# Mutating an antibody Fv against a DUF982 domain-containing protein

Target, from an Alphaproteobacteria bacterium: MAIRVLLHGDVWFAPEDIAVLTAAFELALHKLELADRQDPLVVALAKFIIELAKAGERDPDKLCEGALKILRKSQLKL

Starting Fv, numbered sequentially along each chain: VH: QVQLQQSGAELMKPGASVKISCKATGYISENSWIAWVKQRPGHGLEWIGEINLLRGKINYNEKFKGKATFTADTSSNTAYMQLSSLTSEDSAVYYCARSDEGFLQLKYWGQGTTLTVSS VL: DIQMTQTTSSLSASLGDRVTISCRASQDVDDFLNWYQQKPDGTVKLLIYYAFLLRSGVPSRFSGSGSGTDYSLTISNLEQEDIATYFCQQDDDLTRTFGGGTKLEIK

Modelled complex:
Amino acid sequence: MAIRVLLHGDVWFAPEDIAVLTAAFELALHKLELADRQDPLVVALAKFIIELAKAGERDPDKLCEGALKILRKSQLKL
Amino acid sequence: QVQLQQSGAELMKPGASVKISCKATGYISENSWIAWVKQRPGHGLEWIGEINLLRGKINYNEKFKGKATFTADTSSNTAYMQLSSLTSEDSAVYYCARSDEGFLQLKYWGQGTTLTVSS
Amino acid sequence: DIQMTQTTSSLSASLGDRVTISCRASQDVDDFLNWYQQKPDGTVKLLIYYAFLLRSGVPSRFSGSGSGTDYSLTISNLEQEDIATYFCQQDDDLTRTFGGGTKLEIK
Repeated sequence: MAIRVLLHGDVWFAPEDIAVLTAAFELALHKLELADRQDPLVVALAKFIIELAKAGERDPDKLCEGALKILRKSQLKL
Repeated sequence: QVQLQQSGAELMKPGASVKISCKATGYISENSWIAWVKQRPGHGLEWIGEINLLRGKINYNEKFKGKATFTADTSSNTAYMQLSSLTSEDSAVYYCARSDEGFLQLKYWGQGTTLTVSS
Repeated sequence: DIQMTQTTSSLSASLGDRVTISCRASQDVDDFLNWYQQKPDGTVKLLIYYAFLLRSGVPSRFSGSGSGTDYSLTISNLEQEDIATYFCQQDDDLTRTFGGGTKLEIK
């Protein structure tokens, strides 16, 4: 699943920003060793990356690490 | 549109039990949680605990174990909180609130249910 | 449990003002900090999550800031509908806790 599939509506990202989001997402998947892009955790991870980017973050490493931090905390409830 | 609908106000005697409902609408997933929150005048908000609507997993605030009991009915997407051995300290407004999709924050809140315990 | 402190319980301001509401945690909550608005009629809404992320549909005059143990909610250009009580709440621990609330009044 490409991260752009989850981009909806009221925030438009330039092509270079989409490339940054994609790089952050692929890095996060690699760190989690997730191959199945349809896994609910993968969808949540992508949404966390998108939310951080809406707040202005454009460093792929910071996007990745921020999203992973949120995901790890969320998993403590499971 | 309304995402969480709570049952109506309750007037109860000390020592009784009461059951408050919270009906969720919209998409429900395995990452959908209903939290319960107590508000007494002058005491702010207290998180009572949470239940996963589909899986039934429960996390209680230790302070409320033995007072509150959570259940859920997956056929109606309704969460329930039972409060037992009521005292005047249980008089409060009780909210349900919902988190989804792996996010932790409580995005949707019910309208609140007022419970009055008086002799 | 993580204790959340809002030292200002009541705040008066004029329309158009910029106000800042503070929240302090008893330990580092690592940006797992939310802000909720409770209107006088009891309606509760999420405003800010993860310390600085604005919920969709919340006016941009609301913003969140801070880190570690010290967080703030800022309301710029105060409007009449902003009369409410504001609560911070931490998600860092499984047992969630709220600040005591800050009631915002218009002079």

The structures and binding effects here may be plausible, but all are computed rather than measured.

## Step 1: light F32W/Y49R

Problem: Light F32 rests against target K69, I70 and K73, and light Y49 hydrogen-bonds to target E51. What happens when both mutate?

Solution: Predicted binding is much weaker, so the starting design remains the parent. The variant cannot be placed reliably, leaving the cause open.

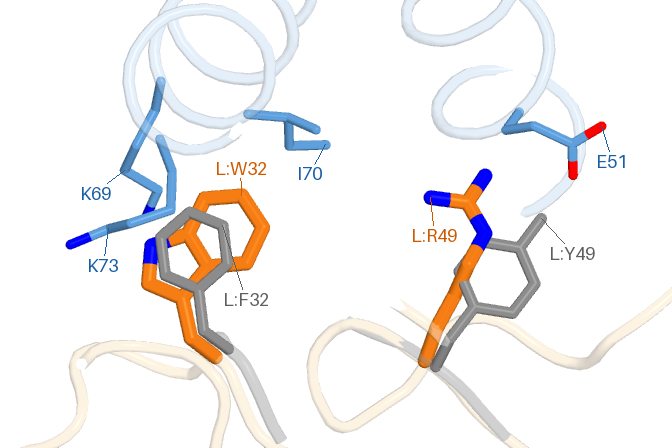
Light F32W/Y49R overlaid on the parent's pose near target E51, K69, I70 and K73, with old side chains gray, new ones orange and target residues blue. Only one of the repeated predictions is pictured each time, with dashes for its possible hydrogen bonds; the description keeps to bonds found in a majority of the models.

## Step 2: light Y49G/R96A

Problem: Light Y49 bonds to target E51, while light R96 lies against the like-charged target K77. Does trimming both help?

Solution: The variant underperforms in silico and is dropped. Both positions lose contact, which may outweigh any relief from repulsion.

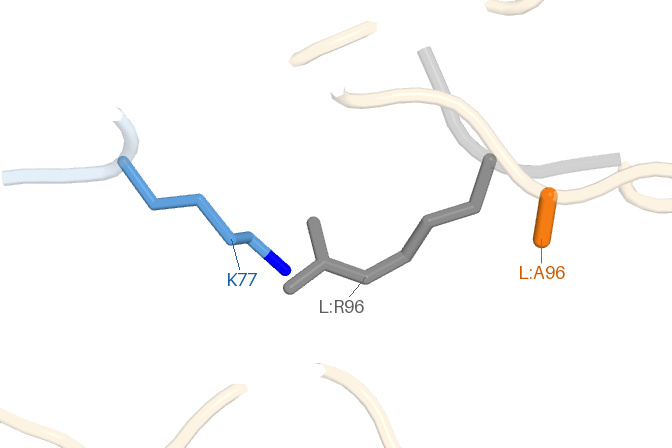
Light R96A near target K77.

## Step 3: heavy N31R

Problem: Heavy N31 only grazes target L78. How does arginine fare?

Solution: Predicted binding is stronger, and this becomes the parent. R31 forms a salt bridge with target D39 and contacts target L41 and L78. Its reach and positive charge probably suit this acidic spot, although heavy E101 loses its salt bridge to target K47.

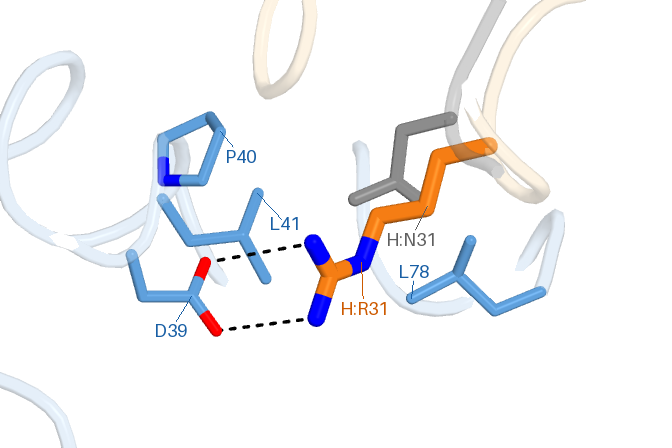
Heavy N31R near target D39, P40, L41 and L78, with the old binder overlaid on the new pose.

## Step 4: heavy R31Y/F103H

Problem: Heavy R31 pairs with target D39, and heavy F103 contacts target A44, K47 and F48. What do these replacements do?

Solution: Predicted binding is essentially unchanged, and the parent stays. Y31 lies against target P40, L41 and L78, while H103 hydrogen-bonds to the backbone of target K77 and L78. These contacts may offset the lost charge pair.

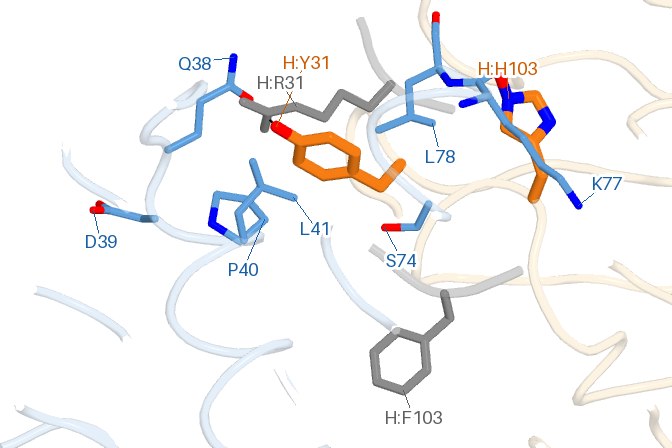
Heavy R31Y/F103H near target D39, P40, L41, K77 and L78.

## Step 5: heavy S99I/F103H

Problem: Heavy S99 has no consistent contact, while heavy F103 meets target A44, K47 and F48. What follows from changing both?

Solution: The modelled interaction gets stronger, and both mutations carry forward. I99 reaches target L78, while H103 keeps target F48 and makes a backbone hydrogen bond to target S74. Better burial of the leucine may help, but neither mutation is isolated.

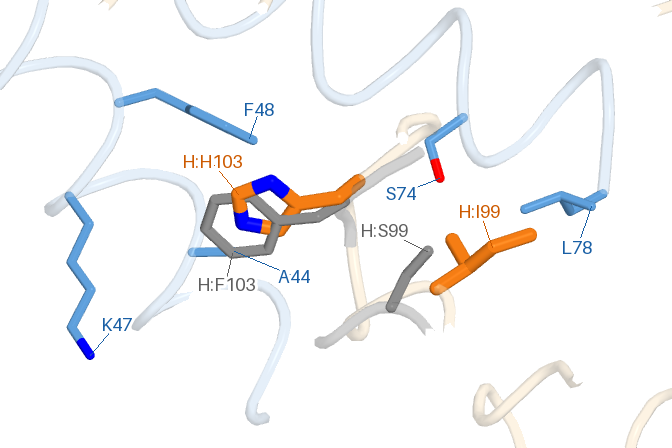
Heavy S99I/F103H near target A44, K47, F48, S74 and L78.

## Step 6: heavy E101P, light F52Y/D93S

Problem: Heavy E101 touches target P40 and L41, near the like-charged target D39. Light F52 covers target L52 and A55, and light D93 has a backbone bond to target K77. How does the combination perform?

Solution: Predicted binding is sharply reduced, and the parent stands. P101 keeps only target P40, while Y52 and S93 retain their contacts. Neighbors lose contacts with target K77 and L78, but the cause is unclear.

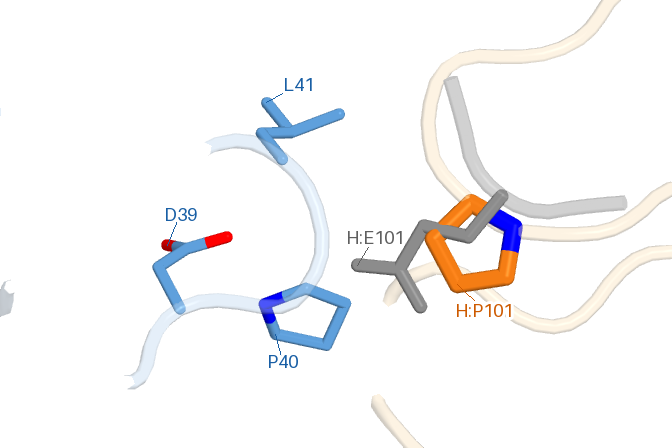
Heavy E101P near target D39, P40 and L41.

## Step 7: heavy L104Y, light D91S/D92T

Problem: Heavy L104 contacts target K73, S74 and K77. Light D91 and D92 form salt bridges with target K77 and K73, respectively. What if all three change?

Solution: The variant underperforms badly in silico and is discarded. Y104 moves to target L76, S91 disengages, and T92 has just a hydrogen bond to target K73. Lost charge pairing and added bulk are both plausible causes.

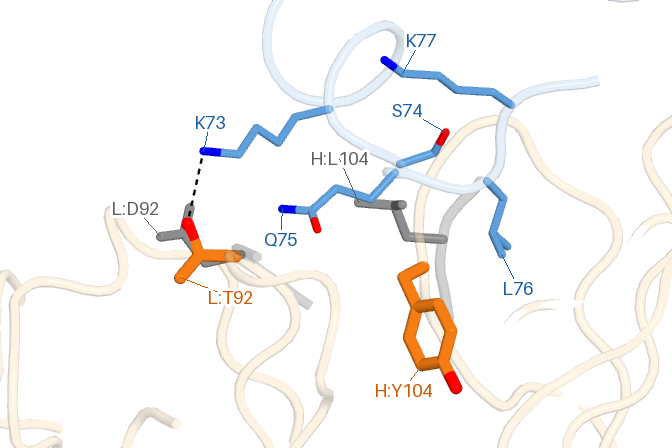
Heavy L104Y and light D92T near target K73, S74, L76 and K77.

## Step 8: light D93S

Problem: Light D93 makes a backbone hydrogen bond with target K77. Does its side chain matter?

Solution: Predicted binding is about the same, so the parent remains. Serine keeps the bond, suggesting the acid is dispensable. Light D91 loses its salt bridge without evident cost.

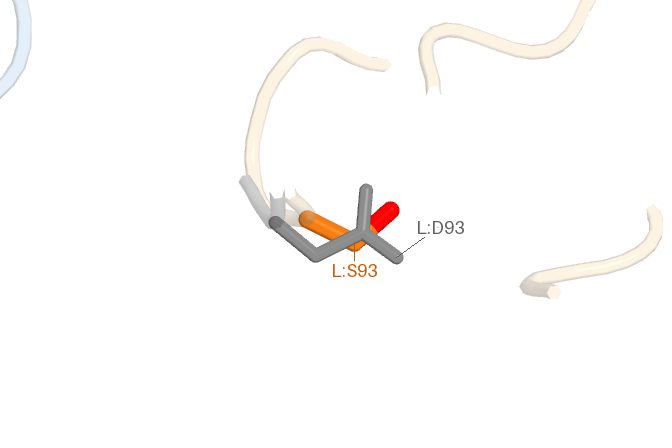
Light D93S, with no target residue close enough to draw.

## Step 9: light F52Y/D93S

Problem: Light F52 covers target L52 and A55, and light D93 bonds to target K77. What does this pair do?

Solution: The modelled interaction holds level, and the parent is kept. Both positions keep their contacts, so the added hydroxyl at 52 seems tolerated. Step 6's loss therefore appears to involve heavy E101P in that combination.

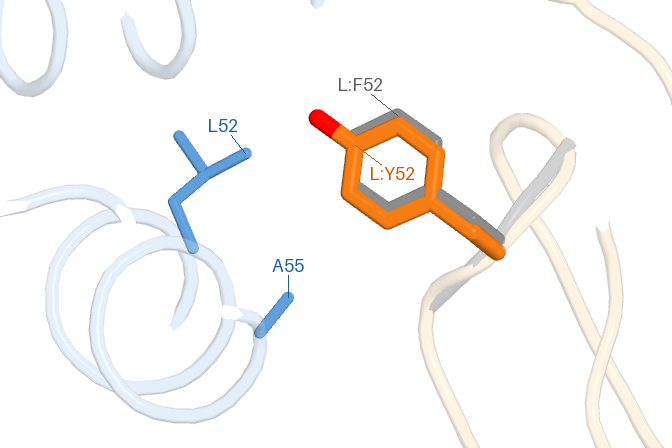
Light F52Y near target L52 and A55.

## Step 10: light R55K

Problem: Light R55 makes no lasting target contact. Does lysine change anything?

Solution: Predicted binding is unchanged, as is the parent. K55 also stays clear and conserves the charge. Heavy I99 loses target L78, so that contact may matter little.

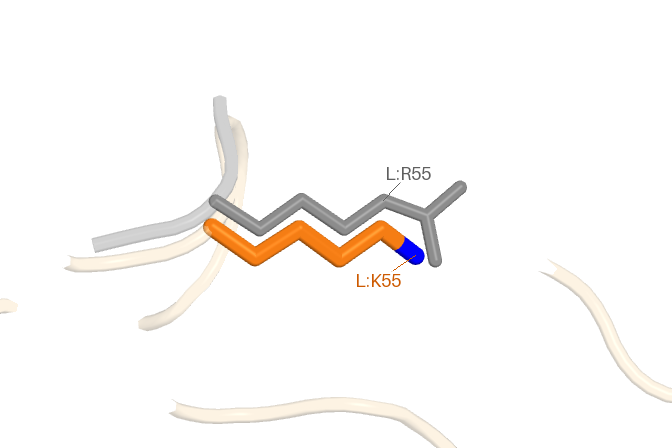
Light R55K, with no target residue within drawing range.

## Step 11: heavy L54G/E101P, light R55K

Problem: Heavy L54 and light R55 lack consistent contacts. Heavy E101 touches target P40 and L41, close to target D39. How does this set fare?

Solution: It outperforms the parent in silico and replaces it. P101 rests on target P40, now also touched by heavy R31, while G54 and K55 stay uninvolved. Removing an acid near target D39 may help, but proline also features in step 6's loss. Context evidently matters, and heavy L54G could contribute.

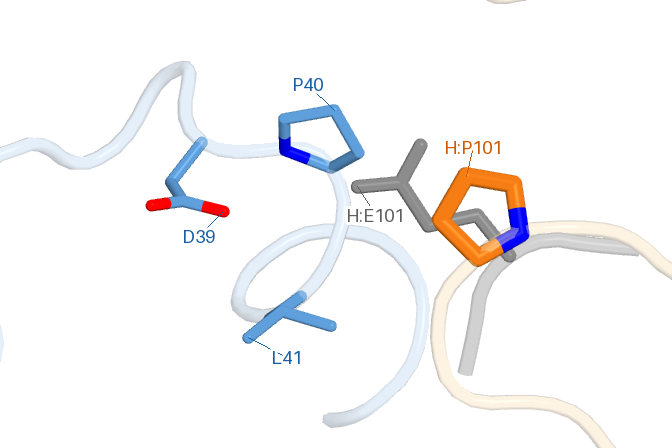
Heavy E101P beside target D39, P40 and L41.

## Step 12: heavy L104F, light D30G/F32I

Problem: Heavy L104 meets target K73, S74 and K77. Light D30 pairs with target K69, and light F32 contacts target K69, I70 and K73. What do these mutations bring?

Solution: Predicted binding is far weaker, and the parent stays. No dependable pose emerges, so contacts cannot identify the cause.

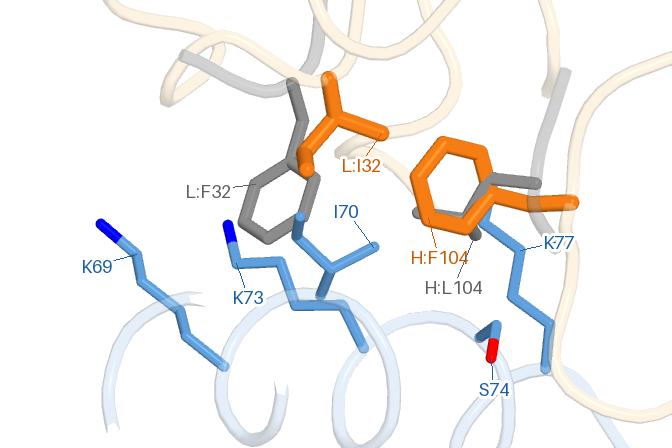
Heavy L104F and light F32I near target K69, I70, K73, S74 and K77.

## Step 13: light F32R/L54F/R96S

Problem: Light F32 contacts target K69, I70 and K73, light L54 skims target E51, and light R96 touches target K77. What is the combined effect?

Solution: The modelled interaction gets much weaker, so nothing carries forward. R32 bonds to the backbone of target K69 but loses target I70 and brings positive charge beside target K73, a likely penalty. F54 remains marginal, and S96 loses contact.

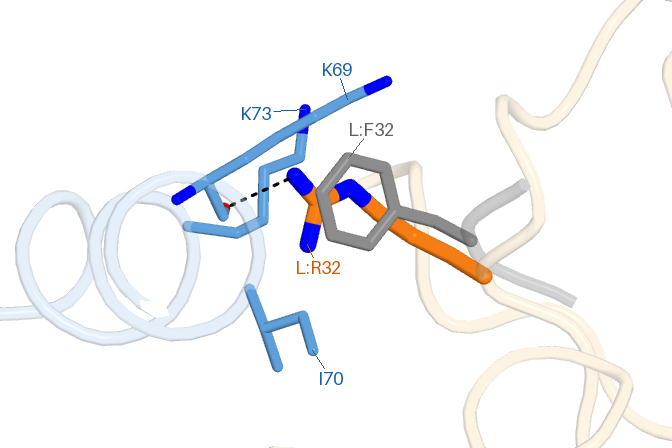
Light F32R near target K69, I70 and K73.

## Step 14: light D91S/R96S

Problem: Light D91 and R96, oppositely charged, both touch target K77. How do two serines compare?

Solution: Predicted binding is greatly reduced, and the parent remains. Neither serine holds the target, the pose shifts, and heavy R31 loses target D39. The original pair may help position the lysine.

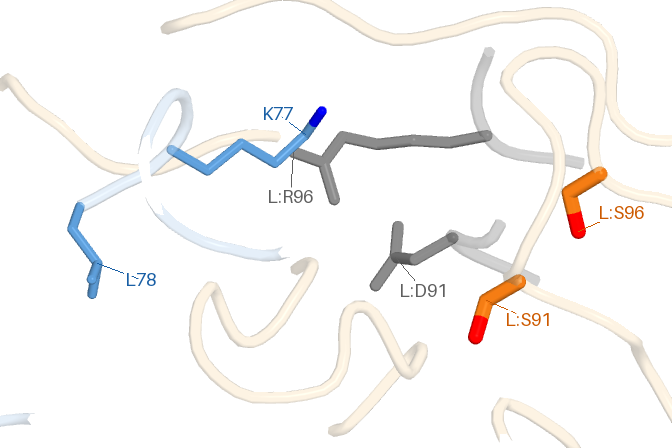
Light D91S/R96S near target K77 and L78.

## Step 15: heavy L104P, light D91S/R96S

Problem: Heavy L104 contacts target K73 and S74, and shares target K77 with light D91 and R96. What happens with proline alongside the serines?

Solution: This variant falls far below the parent in silico and is dropped. P104 and S91 only brush the target, and S96 disengages. The serines already produce a large loss, so proline's share is unknown.

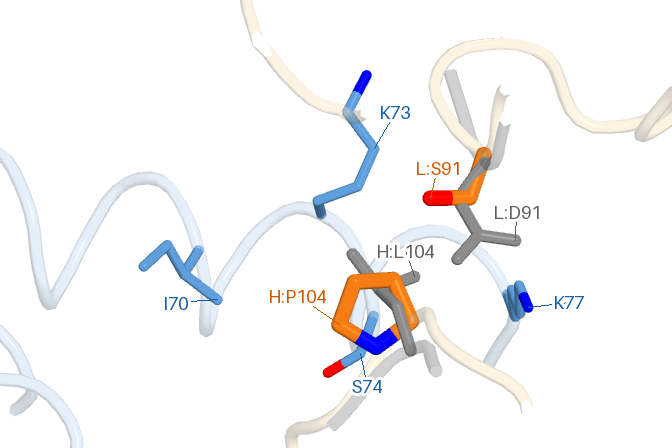
Heavy L104P and light D91S near target I70, K73, S74 and K77.

## Step 16: heavy L104I

Problem: Heavy L104 sits against target K73, S74 and K77. What does its isomer do?

Solution: Predicted binding is comparable, and leucine stays. Isoleucine keeps the same contacts, probably because its size and nonpolar character similarly suit the lysines' hydrocarbon stems.

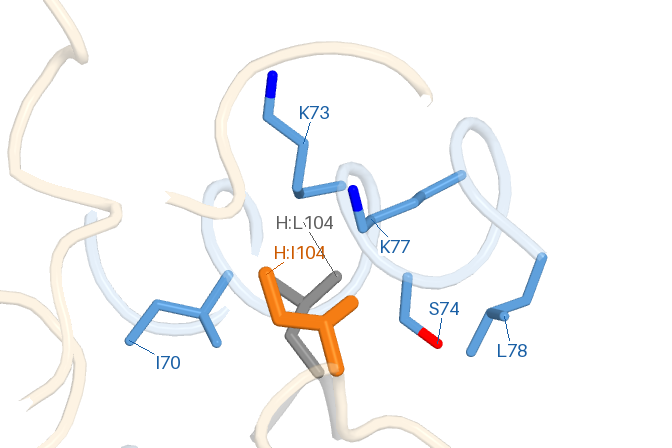
Heavy L104I near target K73, S74 and K77.

## Step 17: light D91G

Problem: Light D91 meets target K77 through packing, a salt bridge and a backbone bond. What does glycine do?

Solution: Predicted binding is weaker, so the parent stands. G91 merely grazes target K73, and light T95 and R96 also lose target K77. Since step 8 tolerates losing the salt bridge, the aspartate may also support the loop's shape.

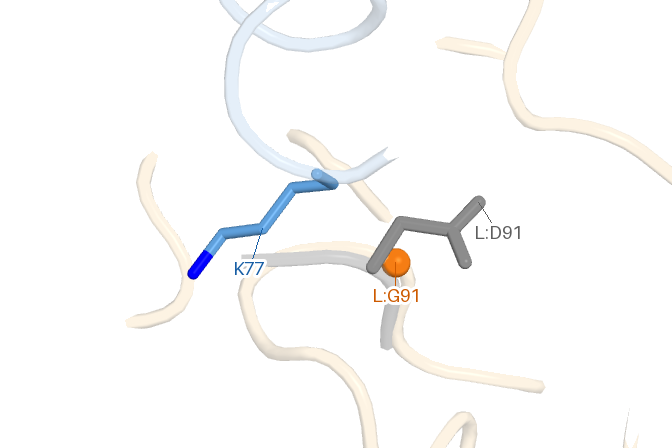
Light D91G near target K77.

## Step 18: light T95V

Problem: Light T95 makes a backbone hydrogen bond with target K77. How does valine compare?

Solution: Predicted binding is effectively unchanged, and the parent is retained. V95 loses contact, but heavy N59 and light L94 engage target K77, perhaps compensating.

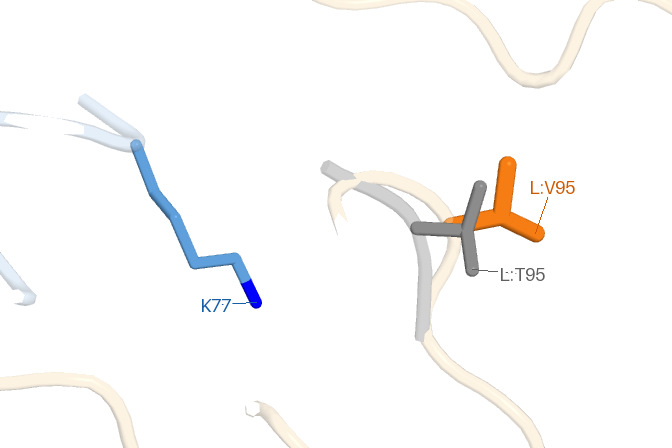
Light T95V near target K77.

## The final design

The best design, from step 11, carries heavy N31R/L54G/S99I/E101P/F103H and light R55K. Its predicted binding is much stronger than the start's, with a confidently modelled interface.

Final sequence: VH: QVQLQQSGAELMKPGASVKISCKATGYISERSWIAWVKQRPGHGLEWIGEINLGRGKINYNEKFKGKATFTADTSSNTAYMQLSSLTSEDSAVYYCARIDPGHLQLKYWGQGTTLTVSS VL: DIQMTQTTSSLSASLGDRVTISCRASQDVDDFLNWYQQKPDGTVKLLIYYAFLLKSGVPSRFSGSGSGTDYSLTISNLEQEDIATYFCQQDDDLTRTFGGGTKLEIK

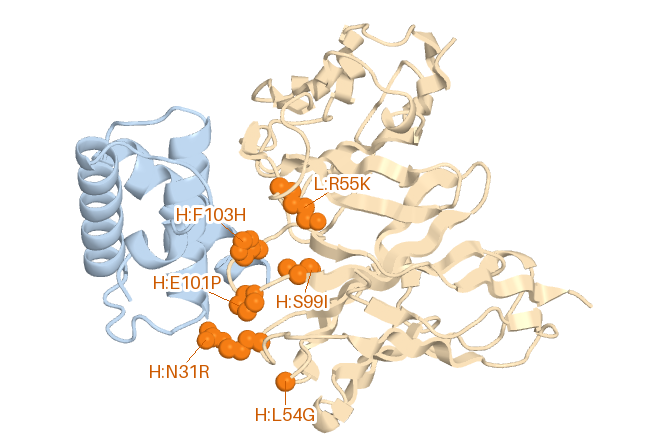
The final complex, with the target pale blue, the binder pale orange and mutated side chains as orange spheres.

## What this target favors

The predictions favor acids facing the target's lysines: light D30 at K69, light D92 at K73 and light D91 at K77, though only D91 is tested alone. Nonpolar packing accompanies them, with aromatic light F32 against target I70 and leucine or isoleucine at heavy 104. Light 52 accepts either phenylalanine or tyrosine over target L52 and A55.

Arginine at heavy 31, facing target D39, gives the clearest single gain. Heavy I99, G54, P101 and H103 are supported only in combination. Light 55, 93 and 95 tolerate the substitutions tried.

The predictions argue against removing light D91's side chain. From combined mutations, they also caution against shortening light R96 despite its charge, replacing light F32, or putting an aromatic ring at heavy 104.